User: The target is barrier-to-autointegration factor.

Target sequence: MTTSQKHRDFVAEPMGEKPVGSLAGIGDVLSKRLEERGFDKAYVVLGQFLVLRKDEDLFREWLKDTCGANAKQSRDCFGCLREWCDAFL

Starting binder sequence: PMRRFLESFSDSALLHFFQTLAVLASPSLAEEAKRLGKKAKRSKEEAIEAVMELIELILSSPD

The two are predicted to dock like this:
């Protein structure tokens, strides 16, 4: 429900080649962990989101398993990608 | 919207995005992803089409 400035910024335009840390819920610590696993650009995380068919439970579990996102972080990231996709896909 | 998003990528980023989807996708899509990968290397327009086709396959797949 509540959206951050980071969320609003991300969904305001096509993501392009923005770093993964541009996603709502993904701070410096999670960014580094995602980058270490090959998820350095937001569009790479978008690819995983699409492969999981935009499923909230699957995506949030994957994010938790991959970079240690907590419930708020994974909810924020999911909502950010979902809204971005609604606007640009 | 999807086409405009894909047009904004550099050529290298667009191919990287395709490969990302292809690597992450179900093994059941491997043959189609291979076919689309060959198409994607022909031109940027064909890469855009290949990405759109792969996304459609991923989202419509029963698995």

Model: All structures and binding effects here are computed rather than measured, so they may be mistaken.

User: Does leucine in place of the binder's Phe5 strengthen or weaken the complex?

Model: It is predicted to weaken it greatly. Phe5, in the first helix, rests against the target's Met15, Leu46, Trp84 and Leu89, while leucine keeps only Trp84. Binder Pro1 and Met2 also lose their contacts with target Phe88, and binder Ser61 loses a hydrogen bond to target Arg53. Leucine is probably too small to span this hydrophobic patch.

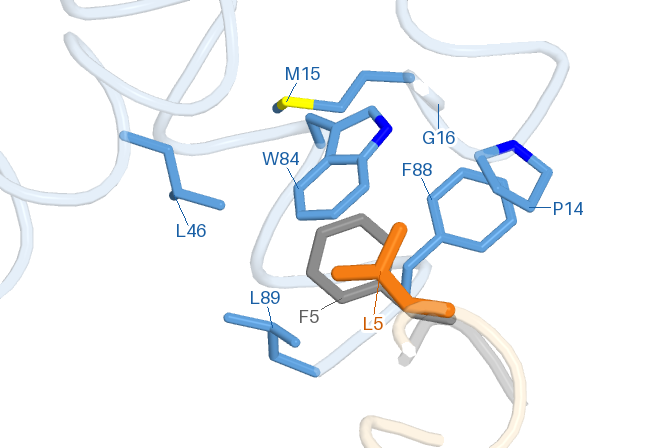
Leucine in place of Phe5, with the old side chain gray, the new one orange, and target residues including Met15, Leu46 and Trp84 blue. Each close-up shows one of several predicted models, with close polar atoms joined by dashes; the text goes by what most predictions agree on, which may be fewer bonds.

User: With phenylalanine in place of Leu24, is binding stronger or weaker?

Model: Weaker, by prediction. Leu24, in the second helix, meets target Gln48 and Val51. The ring keeps both and adds target Phe39, Val44 and Gly47, but its bulk may hold the helix away from its best fit.

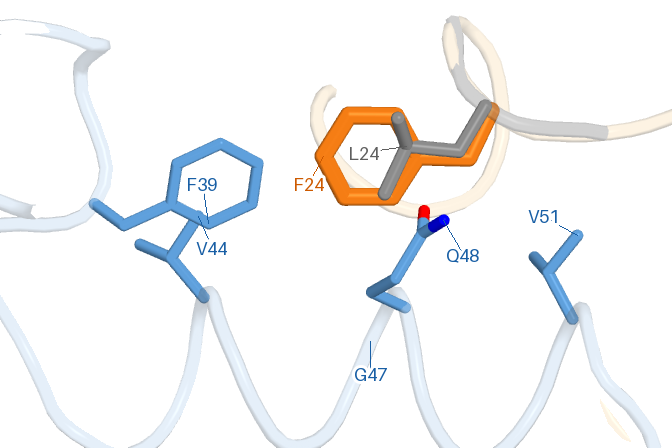
Phenylalanine in place of Leu24, with target Phe39, Val44, Gly47, Gln48 and Val51.

User: What is the expected effect of glutamate in place of His16?

Model: It is expected to diminish binding sharply. Both side chains lie against target Tyr43 from the second helix and hydrogen-bond to it. Glutamate, however, brings a negative charge close to target Asp40, so repulsion is the likely cost.

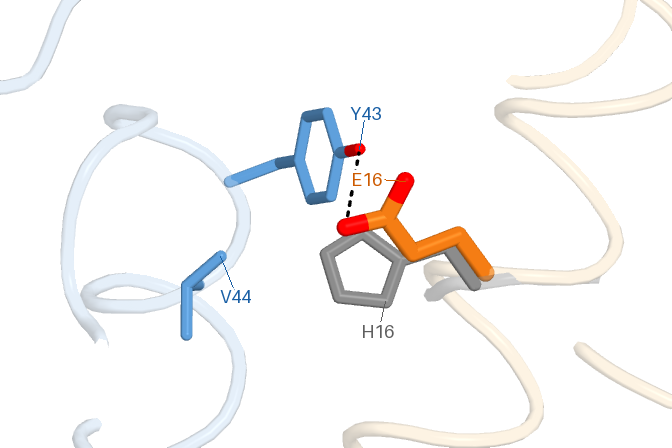
Glutamate in place of His16, beside target Tyr43 and Val44.

User: What would you expect from glycine in place of Leu24?

Model: Expect stronger binding, probably. Glycine gives up leucine's packing against target Gln48 and only grazes Val51. Elsewhere, binder Thr20, Leu21 and Leu59 gain contacts with target Gly47, Leu50 and Lys54, respectively. Removing the side chain seems to let the binder settle closer, outweighing glycine's usual cost in a helix. This mutant becomes the working design.

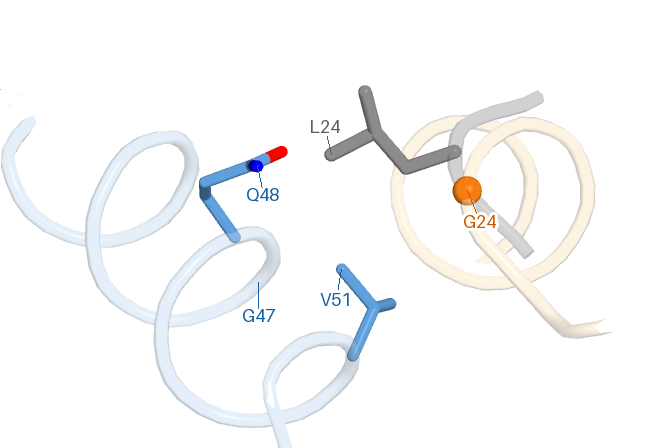
Glycine in place of Leu24, facing target Gly47, Gln48 and Val51.

User: Does isoleucine in place of Ser61 strengthen or weaken the complex?

Model: It weakens the modelled complex. Both residues hydrogen-bond to target Arg53 through the backbone of the binder's tail, so the contacts leave the loss unexplained.

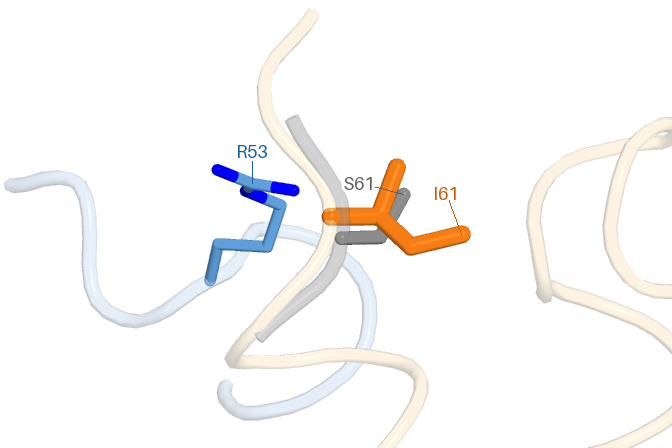
Isoleucine in place of Ser61, near target Arg53.

User: Is binding stronger or weaker with asparagine in place of Asp63?

Model: Neither; it is predicted to be about equal. In the working design this terminal aspartate hardly reaches target Arg53, and the same holds for asparagine, so the charge probably contributes little. Asp63 stays.

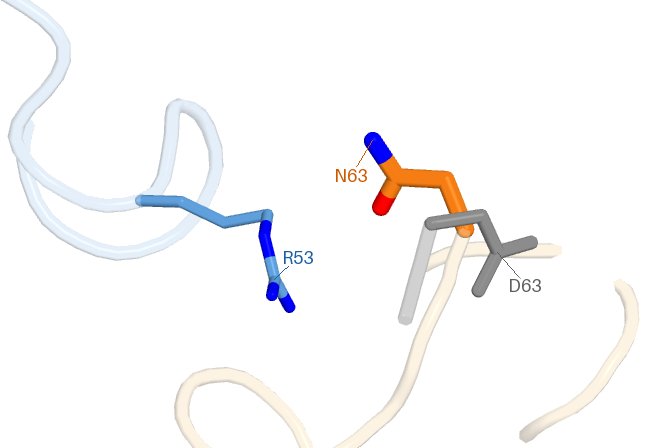
Asparagine in place of Asp63, near target Arg53.

User: In short, how should phenylalanine in place of Ile55 affect binding?

Model: It is expected to diminish it greatly. Either residue contacts target Leu50 from the fourth helix. Although binder Phe5 regains target Leu89, binder Pro1 and Met2 lose target Phe88, and binder Phe9 loses target Gly16. These distant changes suggest that the larger ring shifts how the binder sits.

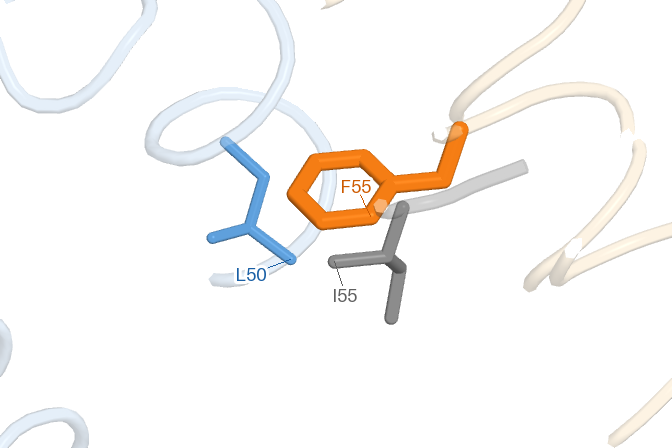
Phenylalanine in place of Ile55, against target Leu50.

User: What would you expect with lysine in place of Ile58?

Model: Expect much weaker binding. Ile58, in the fourth helix, covers target Val51 and makes a backbone hydrogen bond to target Arg53; lysine retains only the Val51 contact. Elsewhere the binder loses its hold on target Phe88 and Gly16 while picking up Leu89, Gly47 and Gln48. A positive charge beside a hydrophobic patch and an arginine may push it into a poorer position.

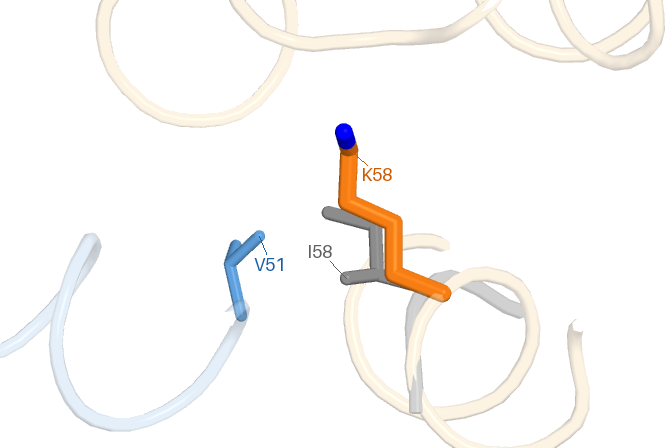
Lysine in place of Ile58 beside target Val51, with the old binder laid onto the new pose.

User: Does alanine in place of Met2 strengthen or weaken the complex?

Model: It strengthens it in the prediction. Met2, in the first helix, leans on target Leu89 and shares a backbone hydrogen bond with target Phe88. Alanine only brushes them, and binder Pro1 also comes away from that phenylalanine, so the contacts do not explain the gain. Ala2 joins Gly24 in the working design.

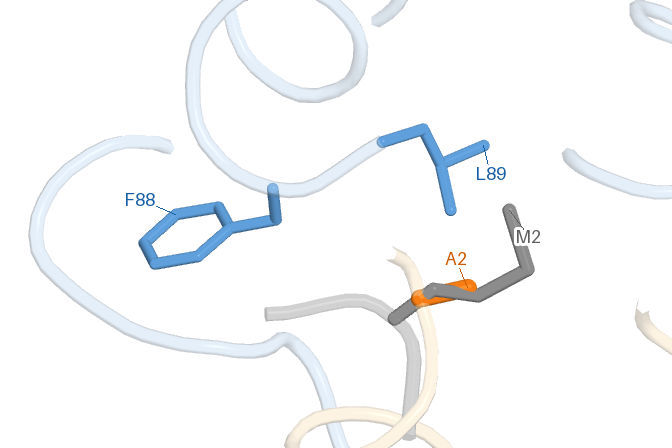
Alanine in place of Met2, beside target Phe88 and Leu89.

User: Stronger or weaker with leucine in place of Gly24?

Model: Weaker, as computed. Leucine restores the packing on target Gln48 and Val51 that glycine lacks, but binder Thr20 loses target Gly47. This fits the idea that a side chain here props the helix away.

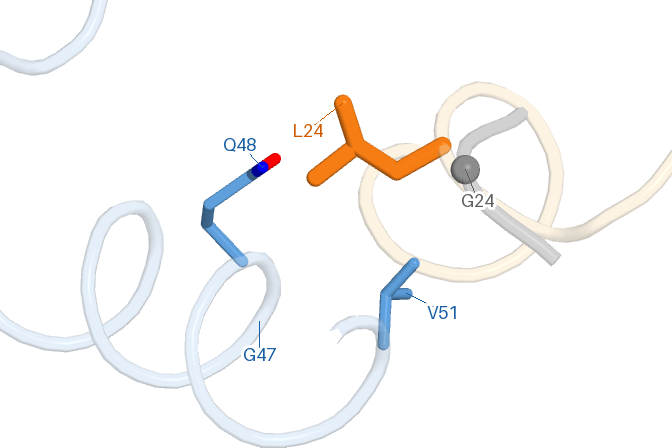
Leucine in place of Gly24, facing target Gly47, Gln48 and Val51.

User: What is the expected effect of phenylalanine in place of His16?

Model: It is expected to diminish binding. Phenylalanine lies against target Tyr43 and Val44 but cannot make histidine's hydrogen bond to the tyrosine. Binder Phe17 gains target Gly47, while binder Thr20 loses target Val44. Taken with the glutamate mutant, this suggests the site favors a hydrogen-bonding side chain without negative charge.

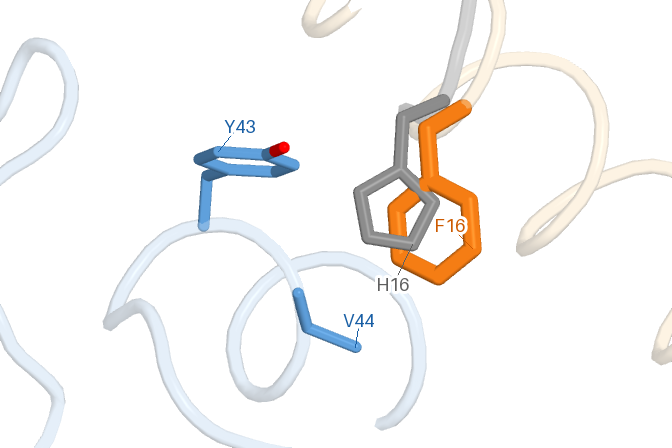
Phenylalanine in place of His16, beside target Tyr43 and Val44.

User: What would you expect from threonine in place of Ser8?

Model: Expect roughly unchanged binding. Both residues merely skim target Gly16 and Glu17 from the first helix, so the added methyl group probably has little to meet. Ser8 stays.

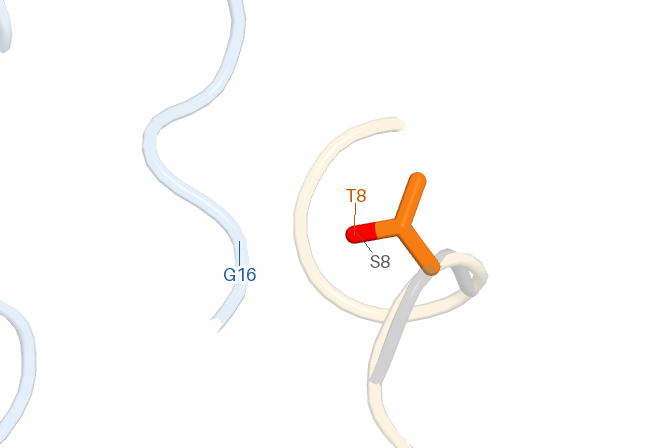
Threonine in place of Ser8, near target Gly16.

User: Does methionine in place of Phe9 strengthen or weaken the complex?

Model: It is predicted to strengthen it. Phe9, in the loop after the first helix, touches target Gly16 and Tyr43. Methionine keeps only the tyrosine, but binder Arg4 now rests on target Pro14. The flexible side chain may preserve hydrophobic contact while letting the first helix sit better. The working design takes on this substitution.

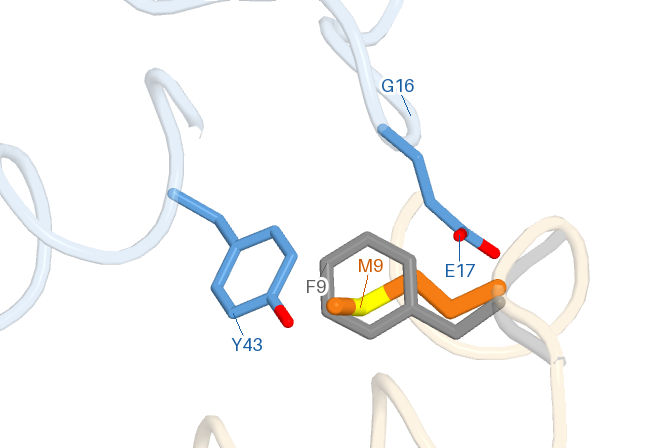
Methionine in place of Phe9, with target Gly16, Glu17 and Tyr43.

User: Is binding stronger or weaker with valine in place of Gly24?

Model: Weaker, according to the prediction. Valine presses on target Val51, which glycine scarcely reaches, and no lost contact accounts for the drop. As with leucine and phenylalanine, bulk seems unwelcome here.

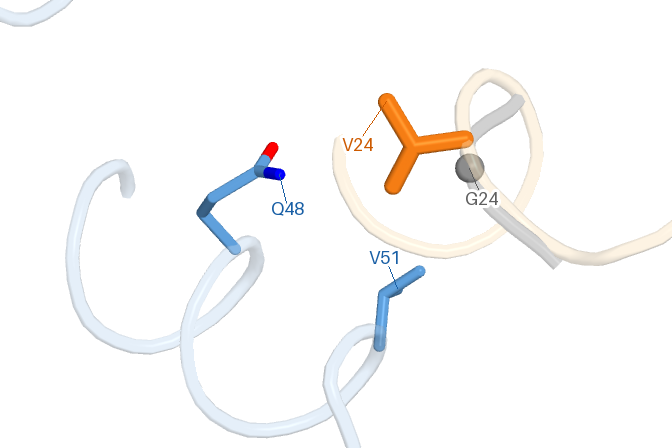
Valine in place of Gly24, facing target Gln48 and Val51.

User: Briefly, what should glutamine in place of Asp63 do to binding?

Model: It is expected to have essentially no effect. The longer glutamine lies against target Arg53, which aspartate only grazes, but contact from a presumably mobile chain end may be worth little. Asp63 is kept.

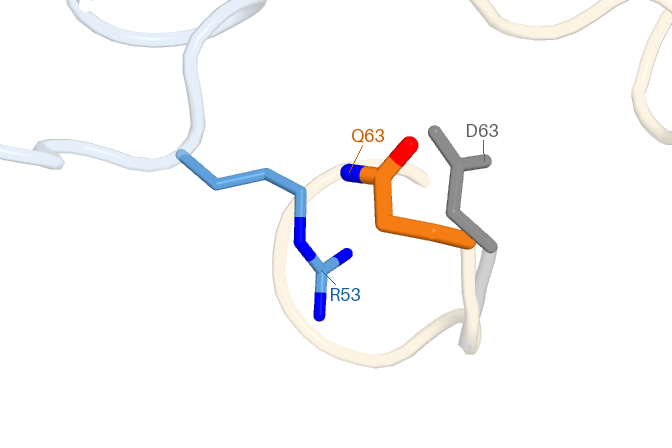
Glutamine in place of Asp63, near target Arg53.

User: What would you expect with methionine in place of Ala2?

Model: Expect weaker binding, likely. In the current working design, Ala2 makes the backbone hydrogen bond to target Phe88. Methionine keeps it, adds target Leu89 and brings binder Pro1 back against target Phe88. Alanine is again preferred, for a reason the contacts do not reveal.

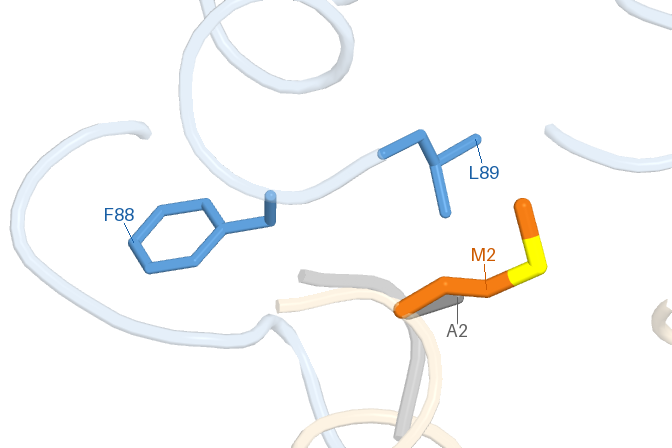
Methionine in place of Ala2, beside target Phe88 and Leu89.

User: Does valine in place of Thr20 strengthen or weaken the complex?

Model: It does neither, as modelled. Thr20, in the second helix, contacts target Val44 and Gly47, and valine keeps only Gly47. The two side chains have similar shapes, which may matter more here than the hydroxyl. Thr20 remains.

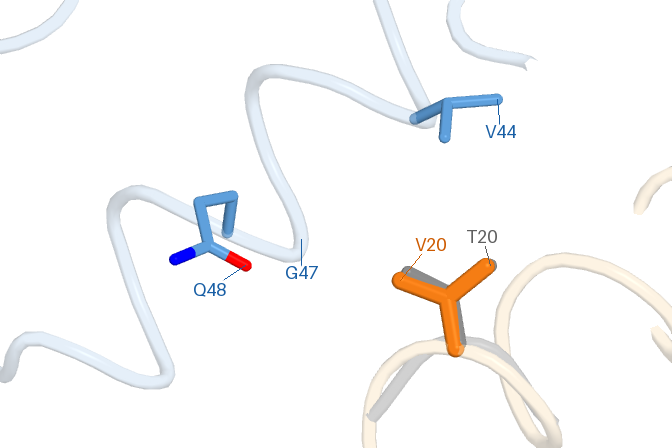
Valine in place of Thr20, with target Val44, Gly47 and Gln48.

User: Stronger or weaker with glutamine in place of Ile58?

Model: Neither; predicted binding is about equal. Glutamine still covers target Val51 and trades the backbone hydrogen bond to target Arg53 for a bond to that valine's backbone. Since a neutral polar residue is tolerated, lysine's charge looks the likelier cause of its penalty. Ile58 stays.

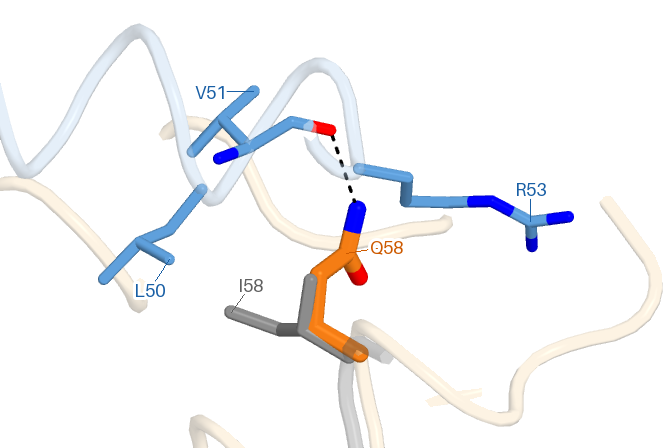
Glutamine in place of Ile58, with target Leu50, Val51 and Arg53.

User: Which design is best overall?

Model: It is the working design with alanine in place of Met2, methionine in place of Phe9 and glycine in place of Leu24. It is predicted to bind far better than the start, and its interface is modelled with confidence.

Final binder sequence: PARRFLESMSDSALLHFFQTLAVGASPSLAEEAKRLGKKAKRSKEEAIEAVMELIELILSSPD

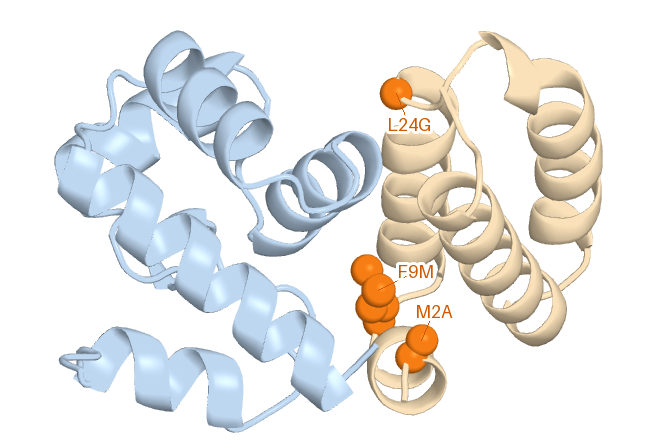
The whole final complex, with the target pale blue, the binder pale orange and the side chains that differ from the start as orange spheres.

User: What does this target want from a binder?

Model: The predictions favor hydrophobic side chains sized to their sites. Binder position 5 suits an aromatic ring against target Pro14, Met15, Leu46 and Trp84, while position 55 prefers isoleucine to a ring against target Leu50. Binder Phe17 and Leu21 cover target Tyr43, Leu46, Gly47 and Leu50, though no mutant tests them. Beside target Tyr43, the favored binder residues are a flexible methionine at 9 and a hydrogen-bonding histidine at 16.

At the edges, binder Ser10, also untested, hydrogen-bonds to target Glu17, and the backbones of binder Ile58 and Ser61 hold target Arg53. Position 58 accepts isoleucine or glutamine, and the conservative substitutions at 8, 20 and 63 make little difference.

Small residues are favored at two binder positions: alanine at 2, and glycine at 24 opposite target Val51. The predictions argue against bulk at either, even when it adds contacts, and against negative charge at 16, positive charge at 58 and isoleucine at 61.